# Editing a minibinder against a Marivivens GbsR/MarR family regulator

Target, the regulator or one domain of it: MSKDKAQLRASFIELMAKSAERKGHTPISGRITGLLLFDGQPYSFSELATELGVSRGSISSNTRHLIEHGMIQRVEREGDRQDYFEISHSALQSMLGSLSEEMDRTASEVEHIIEALDGDDSGTRERLRGCAVFHRSVSEGIAHTLSRIREFNLLGCKKSD

Starting binder, 79 residues: MSDALKFLYELAENTEDGDMKRIIYSLANFFAYFADGLSAASSSDDDDDDDVDDIIDDLGYPAAFFAMFLLLLKKKKKN

Backbone model:
Amino acid sequence: MSKDKAQLRASFIELMAKSAERKGHTPISGRITGLLLFDGQPYSFSELATELGVSRGSISSNTRHLIEHGMIQRVEREGDRQDYFEISHSALQSMLGSLSEEMDRTASEVEHIIEALDGDDSGTRERLRGCAVFHRSVSEGIAHTLSRIREFNLLGCKKSD
Amino acid sequence: MSDALKFLYELAENTEDGDMKRIIYSLANFFAYFADGLSAASSSDDDDDDDVDDIIDDLGYPAAFFAMFLLLLKKKKKN
Repeated sequence: MSKDKAQLRASFIELMAKSAERKGHTPISGRITGLLLFDGQPYSFSELATELGVSRGSISSNTRHLIEHGMIQRVEREGDRQDYFEISHSALQSMLGSLSEEMDRTASEVEHIIEALDGDDSGTRERLRGCAVFHRSVSEGIAHTLSRIREFNLLGCKKSD
Repeated sequence: MSDALKFLYELAENTEDGDMKRIIYSLANFFAYFADGLSAASSSDDDDDDDVDDIIDDLGYPAAFFAMFLLLLKKKKKN
């Protein structure tokens, strides 16, 4: 792994830890998600503990939580008794739902900022209005897309044990 | 610049696929554009820079996740 890629990997893992924390989840759950997504390969229970420098108890509780929320899934490896974990097939749907909600909230926050402006900078107001419209429009588009996917029962929702 | 924006630009720089590079740059540029608007709107100098950076990070975390997920999907689709 190149020096630049290793740096990106560490940065991404920490971004996901911060994202998880802001949503009321553990930073470790964010780091697990970030590691699995960045590397794009399954990791065993022991490898997760080693790679993230955390206790096995923390891995156990956080992977169980992530599975329950549809972010990661177990993978069986022939000839290996360890549990392996990877990004879930349903993780895209989970992420898109969360993103839609975040973008809608952001649109509202930007609209409040616009309302707080004294009305003497039309250039700034215009840029912010564009941002709010964009975020709200993308939020609505994602929500519509998810509704269509659920209606047709196509992706991620059909995984059965 | 927020950590999420920095990550997106660095990711785009290190992405070899031209179409993916363009998409990631577009995401980064979009967030930089409205971060500019947020900074101008705060106008009370540097006292509110942390709040603006927090808002940008709240928006940027999903963007970073999405960019990485797109790269993963492209990798898997090639198989």

The site was mostly helical, with hydrophobic target residues such as Phe12, Leu37, Met95 and Phe134 alongside charged ones such as Lys18 and Arg22. All structures and effects described here were model predictions, plausible but never verified by experiment.

Edits always refer to the binder. Each design was compared with the best so far, called the working design, which was initially the starting binder.

## The hydrophobic faces of the three helices

Binding was evaluated for p.Leu11Met with p.Leu59Tyr, which were predicted to hurt it badly. Binder Leu11 had only grazed target Leu8, whereas methionine packed against Leu8 and Phe38. Position 59 traded target Thr106 for Met103 and Phe134. These contacts did not explain the loss.

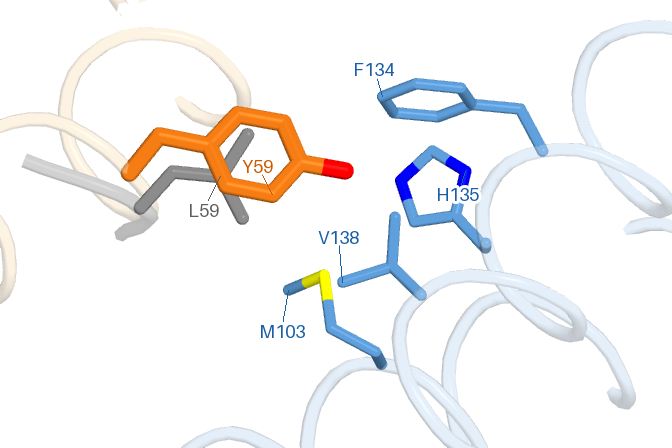
The p.Leu59Tyr edit near target Met103, Phe134 and His135, with the old side chain in gray, the new one in orange and target residues in blue. Throughout, dashed lines are the polar contacts of just the one model drawn; the text goes by what most predictions agree on, which may be fewer bonds.

With p.Leu59Ala, p.Phe65Leu and p.Phe69Leu applied, binding was expected to weaken sharply. Binder Ala59 scarcely reached target Thr106. Position 65 kept target Met16 but lost Leu37, Met71 and Met95, while 69 shifted from Leu37 and Leu92 to Met95 and Leu96. Shrinking all three probably left the hydrophobic surface underfilled.

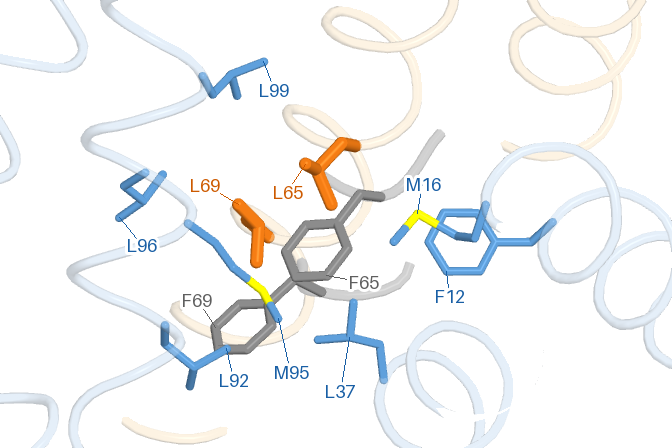
The p.Phe65Leu and p.Phe69Leu edits near target Met16, Leu37, Leu92 and Met95.

For p.Glu10Met, p.Leu11Ile and p.Ala40Trp, predicted binding deteriorated. Binder Met10 lay against target Leu8 as glutamate had, and Ile11 made only glancing contact. Ala40 had brushed target Thr124 and Arg127, but tryptophan found no stable partner, so its bulk apparently bought nothing.

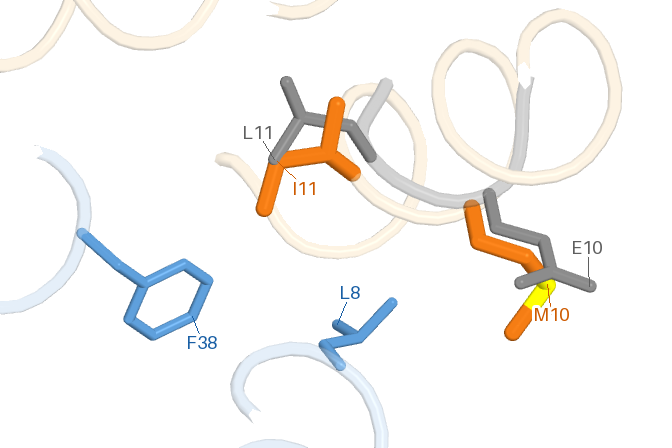
The p.Glu10Met and p.Leu11Ile edits beside target Leu8 and Phe38.

The pairing of p.Leu11Ile with p.Leu59Tyr hurt modelled binding. Binder Ile11 still only skimmed target Leu8, and Tyr59 left target Thr106 for Met103 and His135. Both Tyr59 designs lost ground, suggesting that the ring fitted poorly, although position 11 changed in both too.

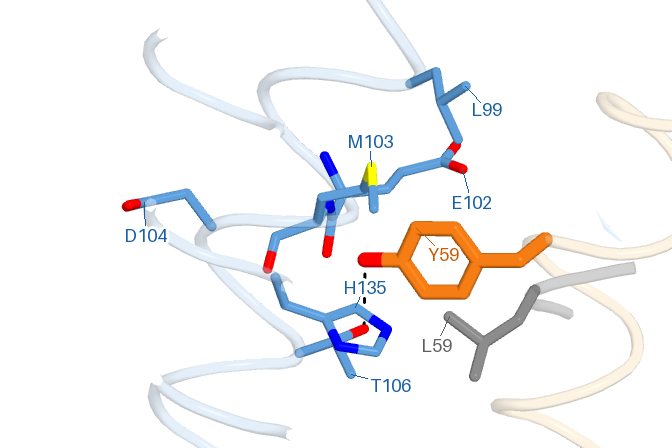
The p.Leu59Tyr edit among target Met103, Thr106 and His135.

When p.Phe34Glu and p.Phe69Leu were applied, the predicted hold on the target weakened. Binder Phe34 had rested on target Cys131, a contact that glutamate gave up. Leu69 retained target Leu37 and Leu92, though binder Ala64 lost target Phe12. Replacing a greasy ring with a charge was a plausible cause, but the smaller residue at 69 may have contributed.

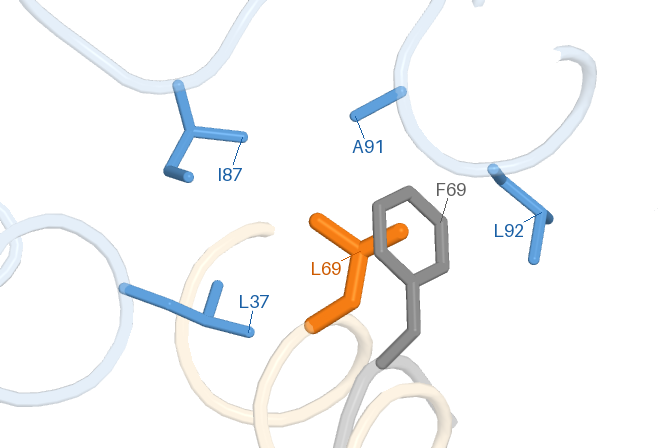
The p.Phe69Leu edit near target Leu37, Ile87 and Leu92.

## The far end of helix 3 and the helix 2 flank

For p.Phe66Gln, p.Phe69Tyr and p.Leu72Trp, predicted binding fell steeply. The original residues had covered target Met95, Leu37, Leu92 and Gly40. The edited binder could not be placed reliably, so its contacts were unknown. Lost hydrophobic cover at 66 or crowding at 72 were possible reasons.

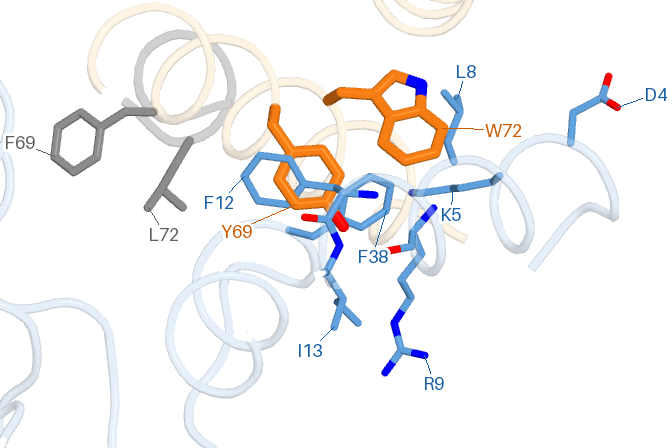
The p.Phe69Tyr and p.Leu72Trp edits, overlaid on the earlier pose, with target Leu8, Phe12 and Phe38.

Next came p.Ala41Leu, p.Asp58Ser and p.Leu72Gln, which helped predicted binding and became the working design. Binder Gln72 kept leucine's packing on target Leu37 and Gly40 and added hydrogen bonds to the backbone of Leu37 and Phe38. Ser58 surrendered salt bridges to target Arg22 and Arg105, and Leu41 lacked a steady partner. An amide satisfying exposed backbone was the likeliest benefit, though it was never tested alone.

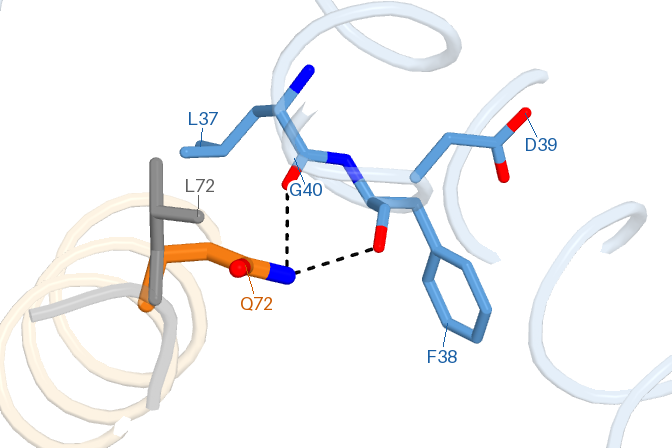
The p.Leu72Gln edit beside target Leu37, Phe38 and Gly40.

With p.Ala4Met and p.Leu38Tyr, binding was expected to become much weaker. Binder position 4 merely brushed target Leu15 either way. Leu38 had been packing on target Phe134, and tyrosine made no lasting contact, perhaps because its rigid ring could not occupy the same space.

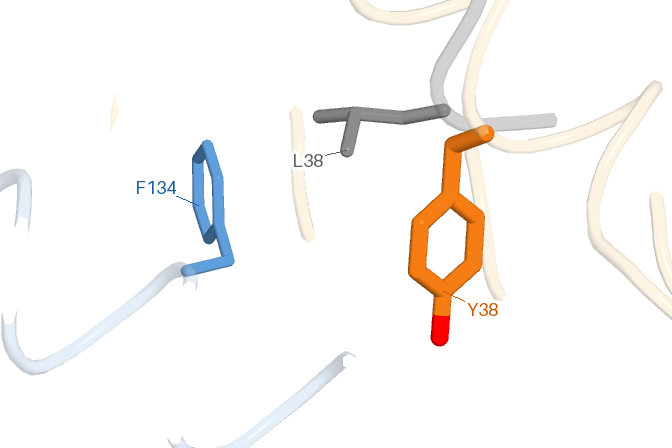
The p.Leu38Tyr edit with target Phe134.

For p.Asp54Asn and p.Phe69Tyr, modelled binding stayed about level, so neither was kept. Binder position 54 exchanged its salt bridge to target Arg22 for hydrogen bonds. Tyr69 preserved packing on target Ile87 and Leu92, added Leu37 and Leu155, and hydrogen-bonded to the His89 backbone. Those gains may have offset the lost charge pairing.

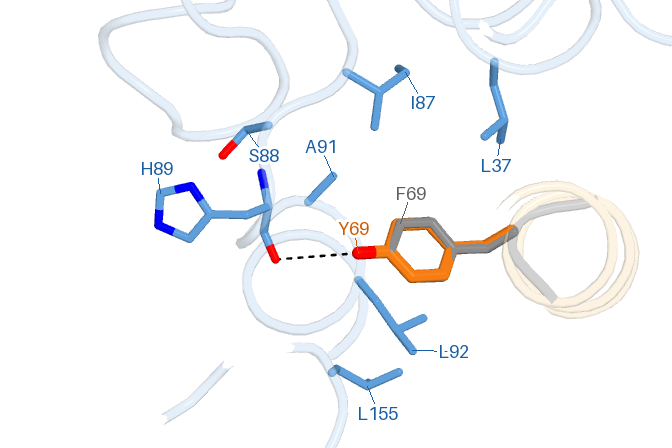
The p.Phe69Tyr edit among target Ile87, His89, Leu92 and Leu155.

Together, p.Glu10Asn, p.Ile55Ser and p.Met68Val neither helped nor hurt predicted binding and were set aside. Binder position 10 stayed marginal, and 55 lost its packing on target His135. Val68 still met target Phe12, Leu37 and Phe38, so that patch seemed to accept a shorter hydrophobic residue.

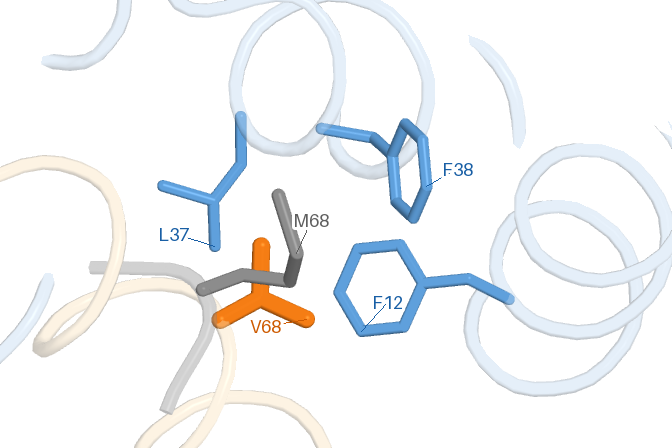
The p.Met68Val edit against target Phe12, Leu37 and Phe38.

When p.Asp45Val and p.Phe69Tyr were applied, expected binding hardly moved. Binder Val45 reached target Arg127 from a loop position that had lacked a regular partner. Tyr69 again bonded to the target's His89 backbone and kept Leu92, but lost Ile87. The working design stood.

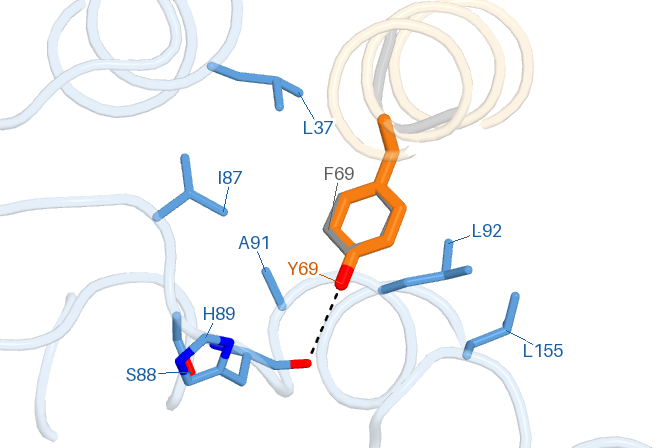
The p.Phe69Tyr edit near target Ile87, His89 and Leu92.

For p.Leu38Met and p.Phe69Tyr, predicted binding was again essentially unchanged, and both were dropped. Binder Met38 left target Phe134 and grazed Cys131, while Tyr69 packed on target Leu92 and Leu155. Losing Phe134 evidently could be tolerated, so the earlier Tyr38 result might have reflected ring shape or the accompanying Met4.

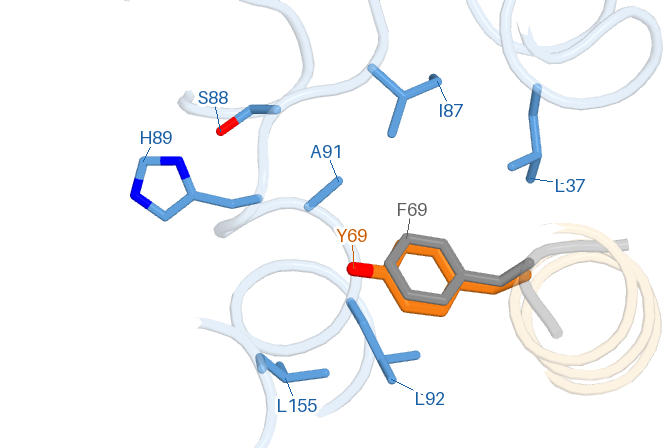
The p.Phe69Tyr edit with target Leu92 and Leu155.

## The helix 1 edge and the middle of helix 3

The edits p.Asn14Ser and p.Glu16Asp made little difference to predicted binding and were not retained. Binder Ser14 loosened asparagine's contact with target Leu8, and loop position 16 stayed unengaged, consistent with conservative changes at the periphery.

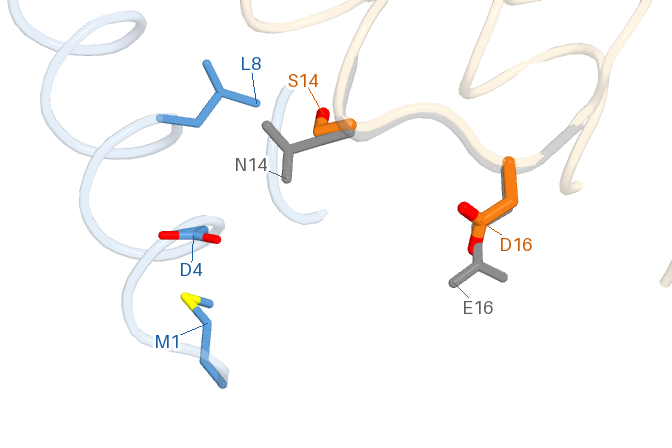
The p.Asn14Ser and p.Glu16Asp edits with target Met1, Asp4 and Leu8.

With p.Asn14Leu and p.Pro62Thr, binding was expected to strengthen, and this became the working design. Binder position 14 moved from target Leu8 to Asp4, while binder Leu11 settled onto Leu8. Thr62 kept target Leu99 but lost Met95. Threonine restores the backbone NH that proline lacks, which may have steadied helix 3, although either edit could have driven the gain. Binder Asp51 also approached target Glu109, a potentially repulsive pairing.

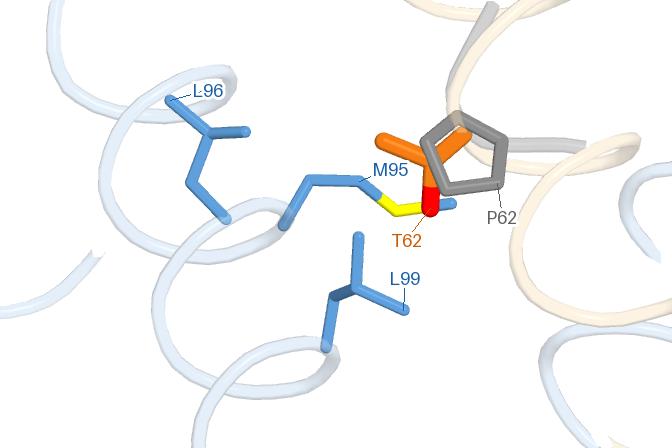
The p.Pro62Thr edit near target Met95, Leu96 and Leu99.

For p.Ser58Tyr and p.Tyr61Val, modelled binding deteriorated. Binder Ser58 had by then formed hydrogen bonds to target Arg22 and Glu102, which tyrosine replaced with packing on Lys23 and Leu99. Tyr61 had spanned target Leu15, Lys18, Ser19 and Arg22, but valine reached only Ser19. Both the polar bonds and the broad ring coverage may have mattered.

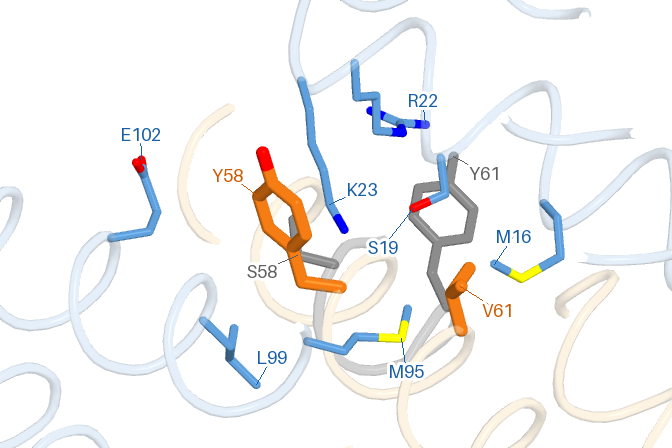
The p.Ser58Tyr and p.Tyr61Val edits near target Ser19, Arg22, Lys23 and Glu102.

Binding was evaluated for p.Asp48Ala with p.Ile55Ser, which were predicted to help and were kept. Binder position 48 still only brushed target Ile113 and Leu128, but no longer put a charge beside them. Ser55 gave up packing on target Glu102 and Thr106 and hydrogen-bonded to His135, which binder Leu38 now also contacted. Ser55 had appeared earlier without that bond or a net gain, so any benefit probably depended on context.

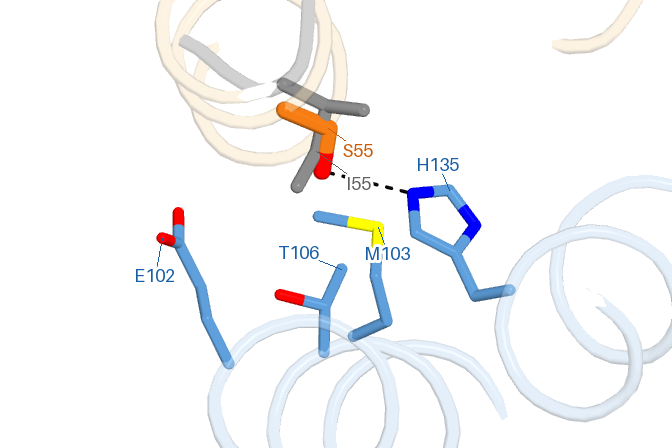
The p.Ile55Ser edit among target Glu102, Thr106 and His135.

## The whole interface

That design was the best overall, with a confidently modelled interface and far better predicted binding than the start. It carried p.Asn14Leu, p.Ala41Leu, p.Asp48Ala, p.Ile55Ser, p.Asp58Ser, p.Pro62Thr and p.Leu72Gln.

Final binder: MSDALKFLYELAELTEDGDMKRIIYSLANFFAYFADGLSALSSSDDDADDDVDDSIDSLGYTAAFFAMFLLQLKKKKKN

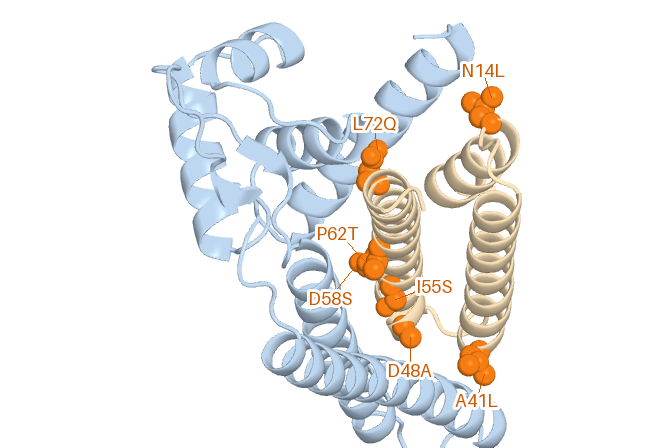
The final complex, with the target in pale blue, the binder in pale orange and changed side chains as orange spheres.

The predictions favored a hydrophobic core led by helix 3. Binder Tyr61 covered target Leu15, Lys18 and Ser19, Phe65 spanned Met16, Leu37, Met71 and Met95, and Phe66 met Leu92. Position 69 accepted phenylalanine or tyrosine, and 68 methionine or valine. On the flanks, binder Phe7 covered target Leu8, Phe12 and Leu15, while Phe34, Leu38 and Leu59 gathered on target Phe134.

Around that core, they favored polar side chains with specific partners: binder Gln72 for the target's Leu37 and Phe38 backbone, Ser58 for Arg22 and Glu102, and Ser55 for His135. Binder Asp3 and Asp54 paired with target Lys18 and Arg22.

Because edits came in groups, the warnings were tentative. The predictions disfavored designs that shrank the core aromatics, put a charge at binder position 34, or introduced bulky rings at 38, 40, 58, 59 or 72.